Substitutions in a minibinder against a fungal SCF ubiquitin ligase subunit

The target is a subunit of the SCF E3 ubiquitin ligase complex from fungi.

Target sequence: MSSVHLLSSDNETFTVEKDVAERSVLIKNMLEDVGESDAPIPLPNVTAKILRKVIEWCEQHKNDPVVQDEQERRNTDIDEWDQKYMEVDQETLFDIILAANYLDIKPLLDVGCKTVANMIKGKSAEEIRRTFNITNDFTPEEEAQIKKENEWAEDR

Starting binder: SEEEELVKAISRFKKLIRKYDNPILKALYEAAKEIAKEIDEDEAEEYVRELKKLAKKYSDELSEEELEEIIEALKDFIKALIRFLKRLRRRRR

All structures and binding outcomes here are computational predictions, and none has been measured.

Changing the binder's tyrosine 58 to leucine gives a variant that ranks far lower than the starting design, which remains the parent (the best design so far). Both side chains rest against the target's Phe94 from helix 3, but the binder's Glu30 loses its contact with target Cys113. Touching Phe94 is apparently not enough, and leucine may lack the reach or the polar tip of tyrosine.

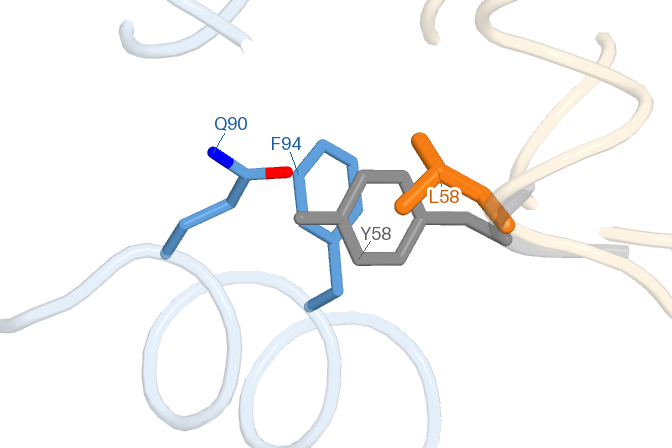
Tyrosine 58 to leucine near Gln90 and Phe94, with the old side chain gray, the new one orange and the target's residues blue. These views use one predicted model apiece and draw its polar contacts as dashes; the discussion ignores those that don't recur across predictions.

Alanine 31 to glutamate, in helix 2 of the binder, ranks far lower than the parent. The alanine only grazes the target's Ala117 and Ile120, and with glutamate the binder cannot be placed reliably. A longer, charged side chain probably fits poorly against this nonpolar spot.

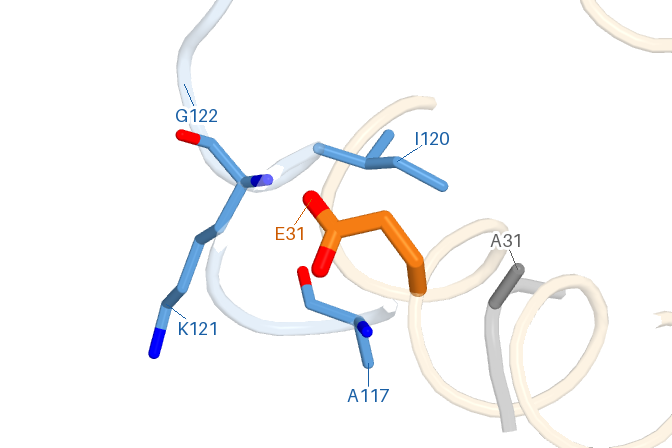
Alanine 31 to glutamate, with target Ala117, Ile120, Lys121 and Gly122.

With tyrosine 47 changed to isoleucine in helix 3, the binder ranks much lower. Tyr47 lies across the target's Ser124, Ala125 and Ile128 and hydrogen bonds to the backbone of its Lys123. The shorter, branched isoleucine keeps only Ala125. New contacts from binder Ala31 to target Ala117 and from binder Leu54 to target Ile134 evidently do not compensate.

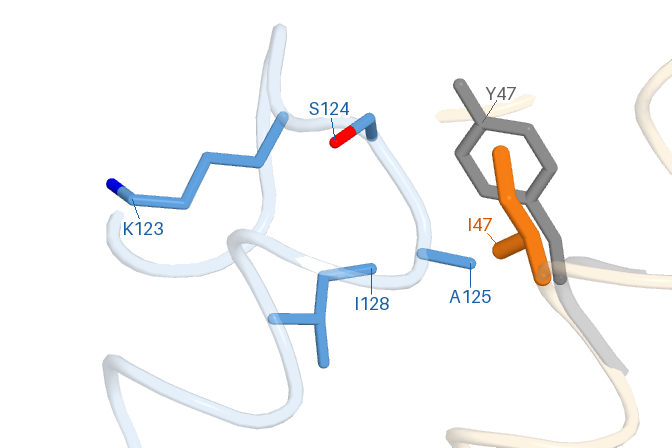
Tyrosine 47 to isoleucine, with target Lys123, Ser124, Ala125 and Ile128.

At the same position, tyrosine 47 to phenylalanine ranks far lower than the parent. The ring still covers target Ser124, Ala125 and Ile128, but without the hydroxyl there is no hydrogen bond to the Lys123 backbone. Elsewhere, binder Glu50 loses target Arg129, while binder Leu54 gains target Ile134. Since the ring's packing survives, the hydroxyl itself seems to matter.

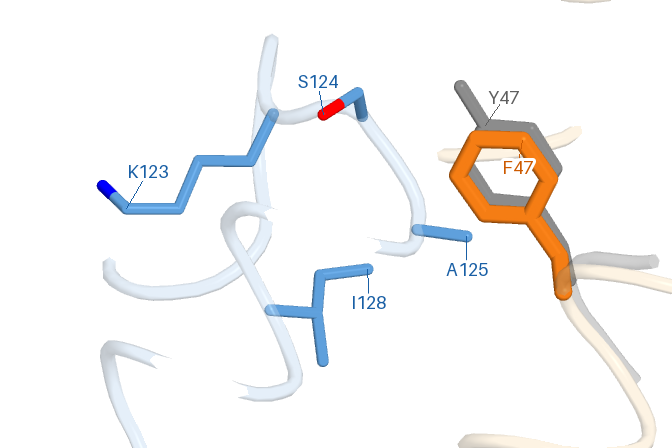
Tyrosine 47 to phenylalanine beside target Lys123, Ser124, Ala125 and Ile128.

The variant that takes glutamate 34 to tryptophan, in helix 2, ranks much lower. Glutamate hardly reaches the target's Ala117 and Lys121, whereas tryptophan settles against both, and binder Leu54 picks up target Ile134. However, the binder's Glu38 loses its hydrogen bond to the backbone of target Gly122. The bulky ring may add packing at the expense of the fit to this loop.

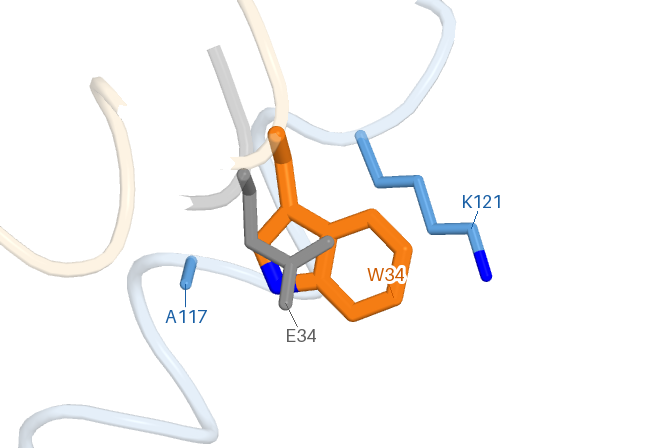
Glutamate 34 to tryptophan, with target Ala117 and Lys121.

Alanine 27 to proline leaves the binder ranking far lower. Ala27 sits against the target's Cys113 and Val116, and the proline variant has no dependable predicted placement. Proline cannot donate a backbone hydrogen bond, so it likely distorts helix 2 where it meets the target.

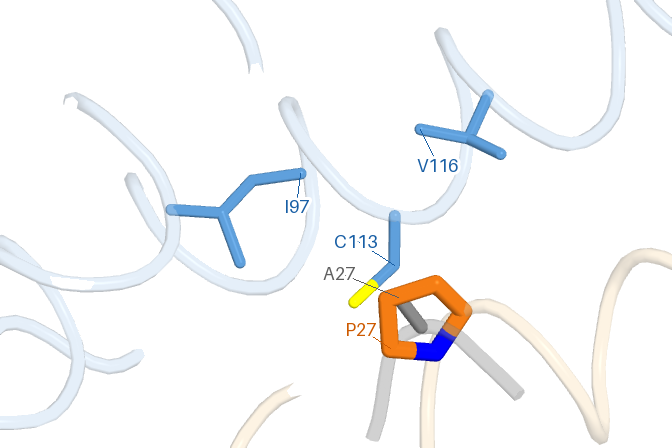
Alanine 27 to proline, with target Ile97, Cys113 and Val116.

Shortening isoleucine 24 to valine in helix 2 leaves the ranking about the same, and the parent is kept. Either residue touches the target's Phe94, and binder Ala31 gains a contact with target Ile120. The extra carbon of isoleucine seems to contribute little.

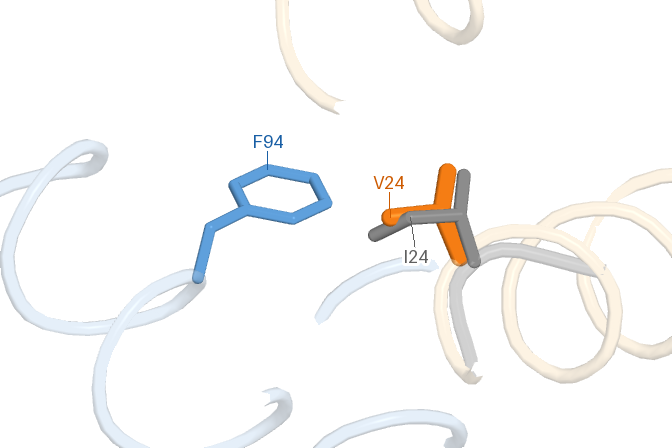
Isoleucine 24 to valine beside target Phe94.

Tyrosine 58 to arginine ranks higher, and this variant becomes the parent. Arginine keeps the contact with the target's Phe94 and adds a salt bridge to its Glu91. The side chain plausibly suits both neighbors, offering a long stem to the aromatic ring and a positive tip to the acid.

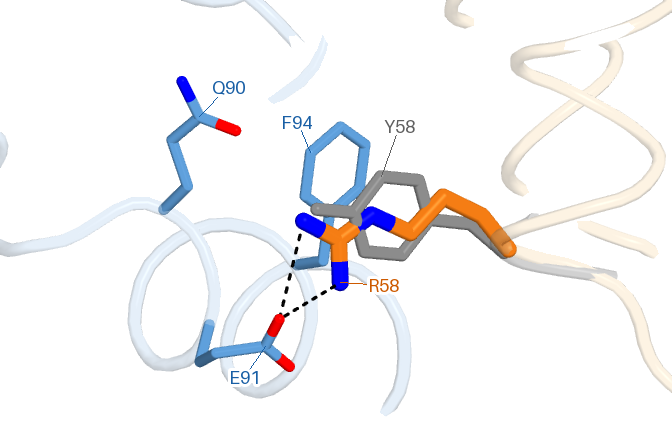
Tyrosine 58 to arginine, with target Gln90, Glu91 and Phe94.

In the new parent, changing arginine 58 to methionine ranks far lower. Methionine still meets target Phe94 but cannot pair with Glu91. Helix 2 also suffers, as binder Ile24 loses target Phe94 and binder Ala27 loses target Val116. A long, flexible side chain appears insufficient without a polar end.

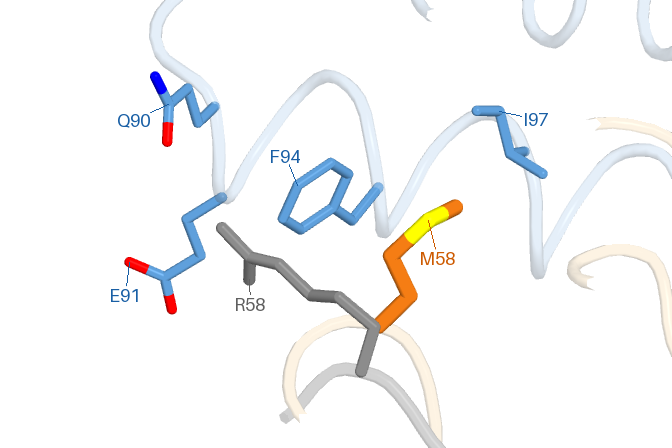
Arginine 58 to methionine, with target Gln90, Glu91, Phe94 and Ile97.

Enlarging the binder's tyrosine 47 to tryptophan produces a much lower ranking. In this parent the tyrosine lies against target Ser124, Ala125 and Ile128, while tryptophan yields no trustworthy model of the complex. Together with the isoleucine and phenylalanine variants, this suggests that the site favors both the shape and the hydroxyl of tyrosine.

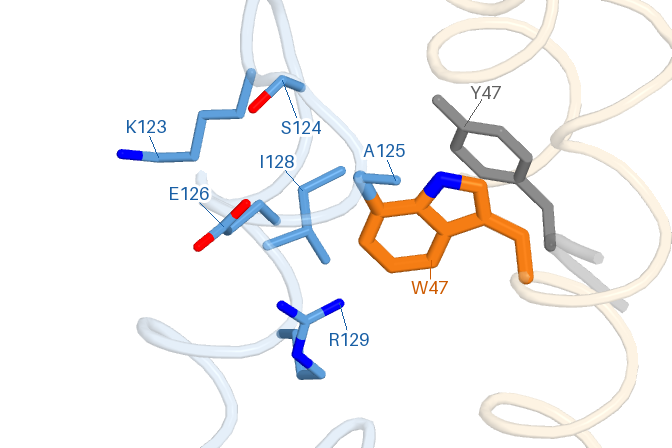
Tyrosine 47 to tryptophan, with target Lys123, Ser124, Ala125, Glu126, Ile128 and Arg129.

Leucine 54 to valine, in helix 3, ranks lower than the parent. Leucine contacts the target's Phe132, and valine touches both Phe132 and Ile134, so the contacts do not explain the drop. Valine's weaker preference for helices is one possible cause.

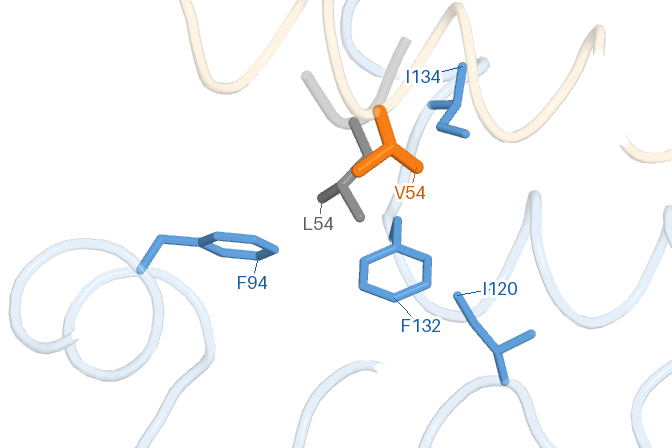
Leucine 54 to valine among target Phe94, Ile120, Phe132 and Ile134.

When arginine 58 is changed to isoleucine, the variant ranks far lower. The parent's arginine engages target Glu91 and Phe94, but with isoleucine the binder's position becomes uncertain. As with leucine and methionine, a purely nonpolar side chain seems a poor match for this partly charged patch.

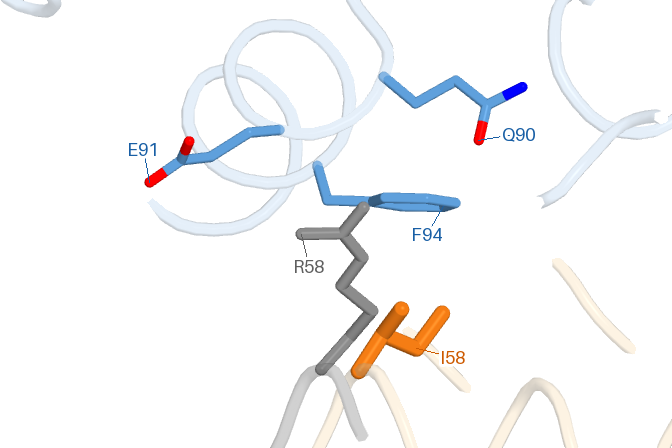
Arginine 58 to isoleucine, with target Gln90, Glu91 and Phe94.

Reversing a charge in helix 3, lysine 53 to aspartate, ranks much lower. Lysine lies against the target's Ile134, whereas aspartate gives that up and only brushes its Arg129. The binder shifts on the target, and binder Glu30 loses target Cys113. Losing lysine's long nonpolar stem may be responsible, although this substitution cannot separate length from charge.

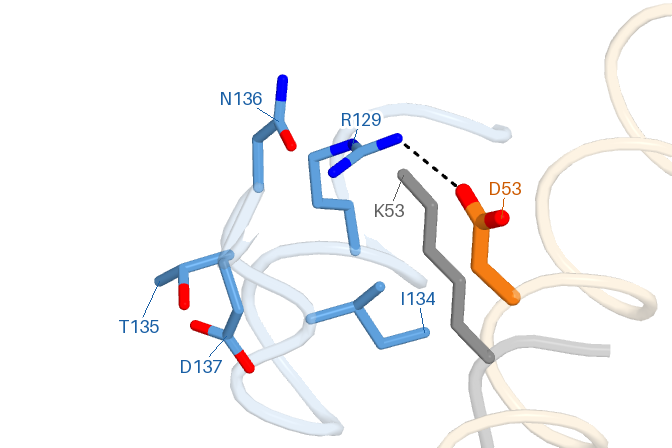
Lysine 53 to aspartate, with target Arg129, Ile134, Thr135, Asn136 and Asp137.

The binder with alanine 31 changed to arginine ranks far lower. Alanine's light touch on target Ala117 and Ile120 gives way to a complex that cannot be modelled with confidence. Side chains of either charge have now had this effect, which points toward size or the burial of a charge as the problem.

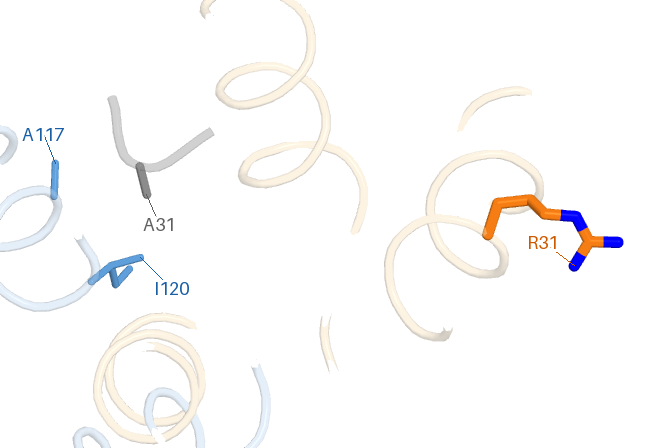
Alanine 31 to arginine, overlaid on the parent's pose, with target Ala117 and Ile120.

Changing alanine 27 to valine ranks higher, and the substitution is carried forward alongside Arg58. Valine keeps the contacts with target Cys113 and Val116 and also reaches Ile97, although binder Ile24 no longer touches target Phe94. Its added methyl groups probably fill nonpolar space that alanine leaves open.

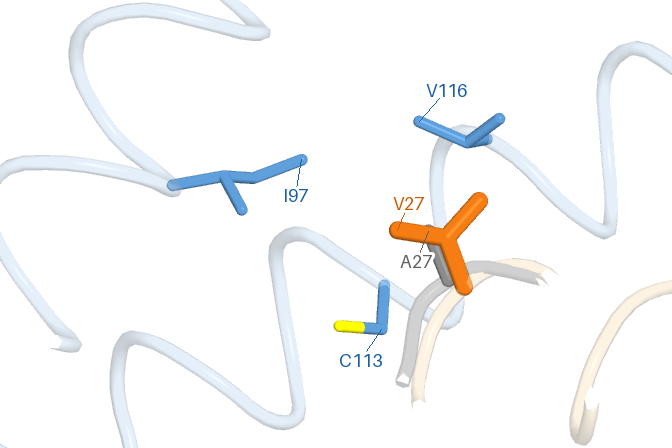
Alanine 27 to valine, with target Ile97, Cys113 and Val116.

Against this parent, proline 23 to alanine ranks lower. Both residues contact the target's Ile97, Leu98 and Asn101, so no lost partner accounts for the result. In the variant, binder Lys33 comes close to target Arg74, and the like charges may repel. Proline's rigid ring may also help shape the beginning of helix 2.

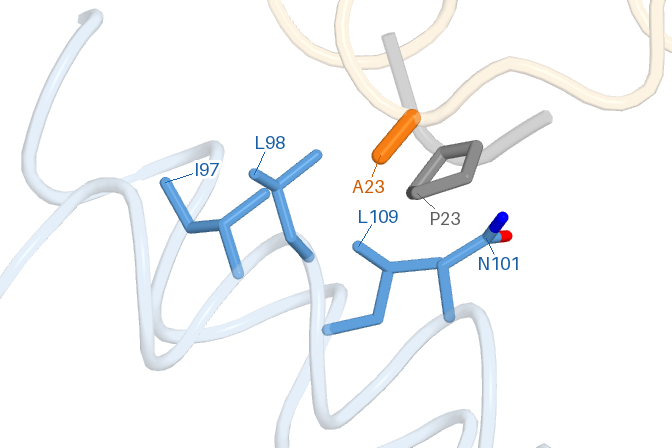
Proline 23 to alanine, with target Ile97, Leu98, Asn101 and Leu109.

Lysine 56 to arginine, in helix 3, ranks about level with the parent and is not adopted. Neither side chain makes a lasting contact with the target, and the charge is unchanged, so the interface presumably feels little difference.

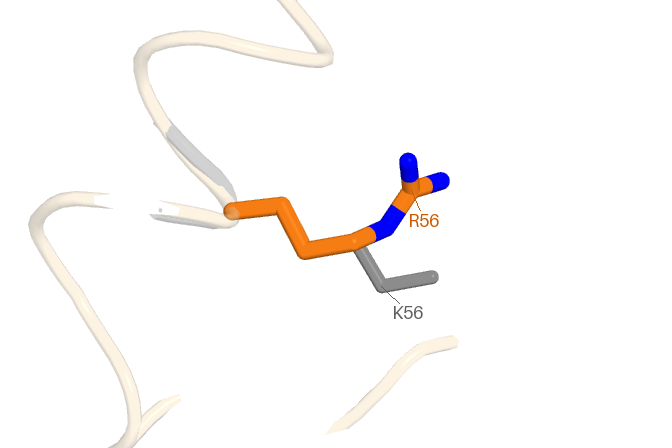
Lysine 56 to arginine, with no target residue near enough to be drawn.

Taking the binder's alanine 31 to leucine ranks far lower. Where alanine just skims target Ala117 and Ile120, leucine leaves the binder without a convincing placement. Because an uncharged residue fares like glutamate and arginine, lack of room is the simplest explanation for all three.

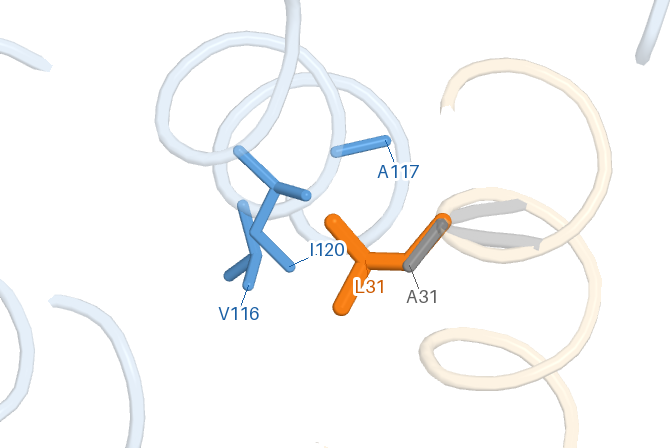
Alanine 31 to leucine, overlaid on the parent's pose, with target Val116, Ala117 and Ile120.

The best design overall carries tyrosine 58 to arginine and alanine 27 to valine. It ranks far higher than the start, and its interface is predicted with confidence.

Final binder: SEEEELVKAISRFKKLIRKYDNPILKVLYEAAKEIAKEIDEDEAEEYVRELKKLAKKRSDELSEEELEEIIEALKDFIKALIRFLKRLRRRRR

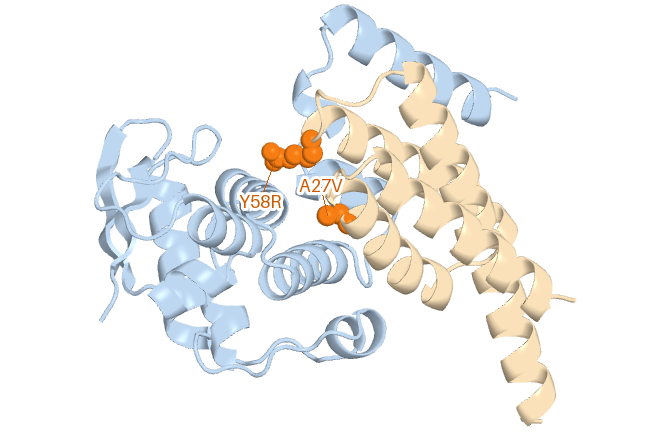
The whole final complex, with the target pale blue, the binder pale orange and the changed side chains, Val27 and Arg58, as orange spheres.

The predictions favor a binder whose helix 2 meets the target's nonpolar surface with compact side chains. Proline is preferred to alanine at position 23, against target Ile97, Leu98 and Asn101, and valine suits position 27, against target Ile97, Cys113 and Val116. Position 31 does best as alanine, while position 24 accepts isoleucine or valine. Further along, binder Ile35 contacts target Ile120 and binder Glu38 bonds to the backbone of target Gly122, though neither is varied here.

On helix 3, the models favor tyrosine at 47, with its ring on target Ser124, Ala125 and Ile128 and its hydroxyl available to the Lys123 backbone. They prefer lysine at 53 beside target Ile134, leucine at 54 beside target Phe132, and arginine at 58, where one side chain serves both target Phe94 and Glu91. The binder's Lys57, also left unvaried, adds hydrogen bonds to the backbone of target Phe132 and Asn133.

Predicted binding suffers with larger residues at binder position 31, proline at 27, tryptophan at 34, aspartate at 53, valine at 54, purely nonpolar residues at 58 and every replacement tried for Tyr47. Added packing alone does not ensure a higher rank: the favored substitutions keep the target partners their position already has and reach a chemically compatible new one.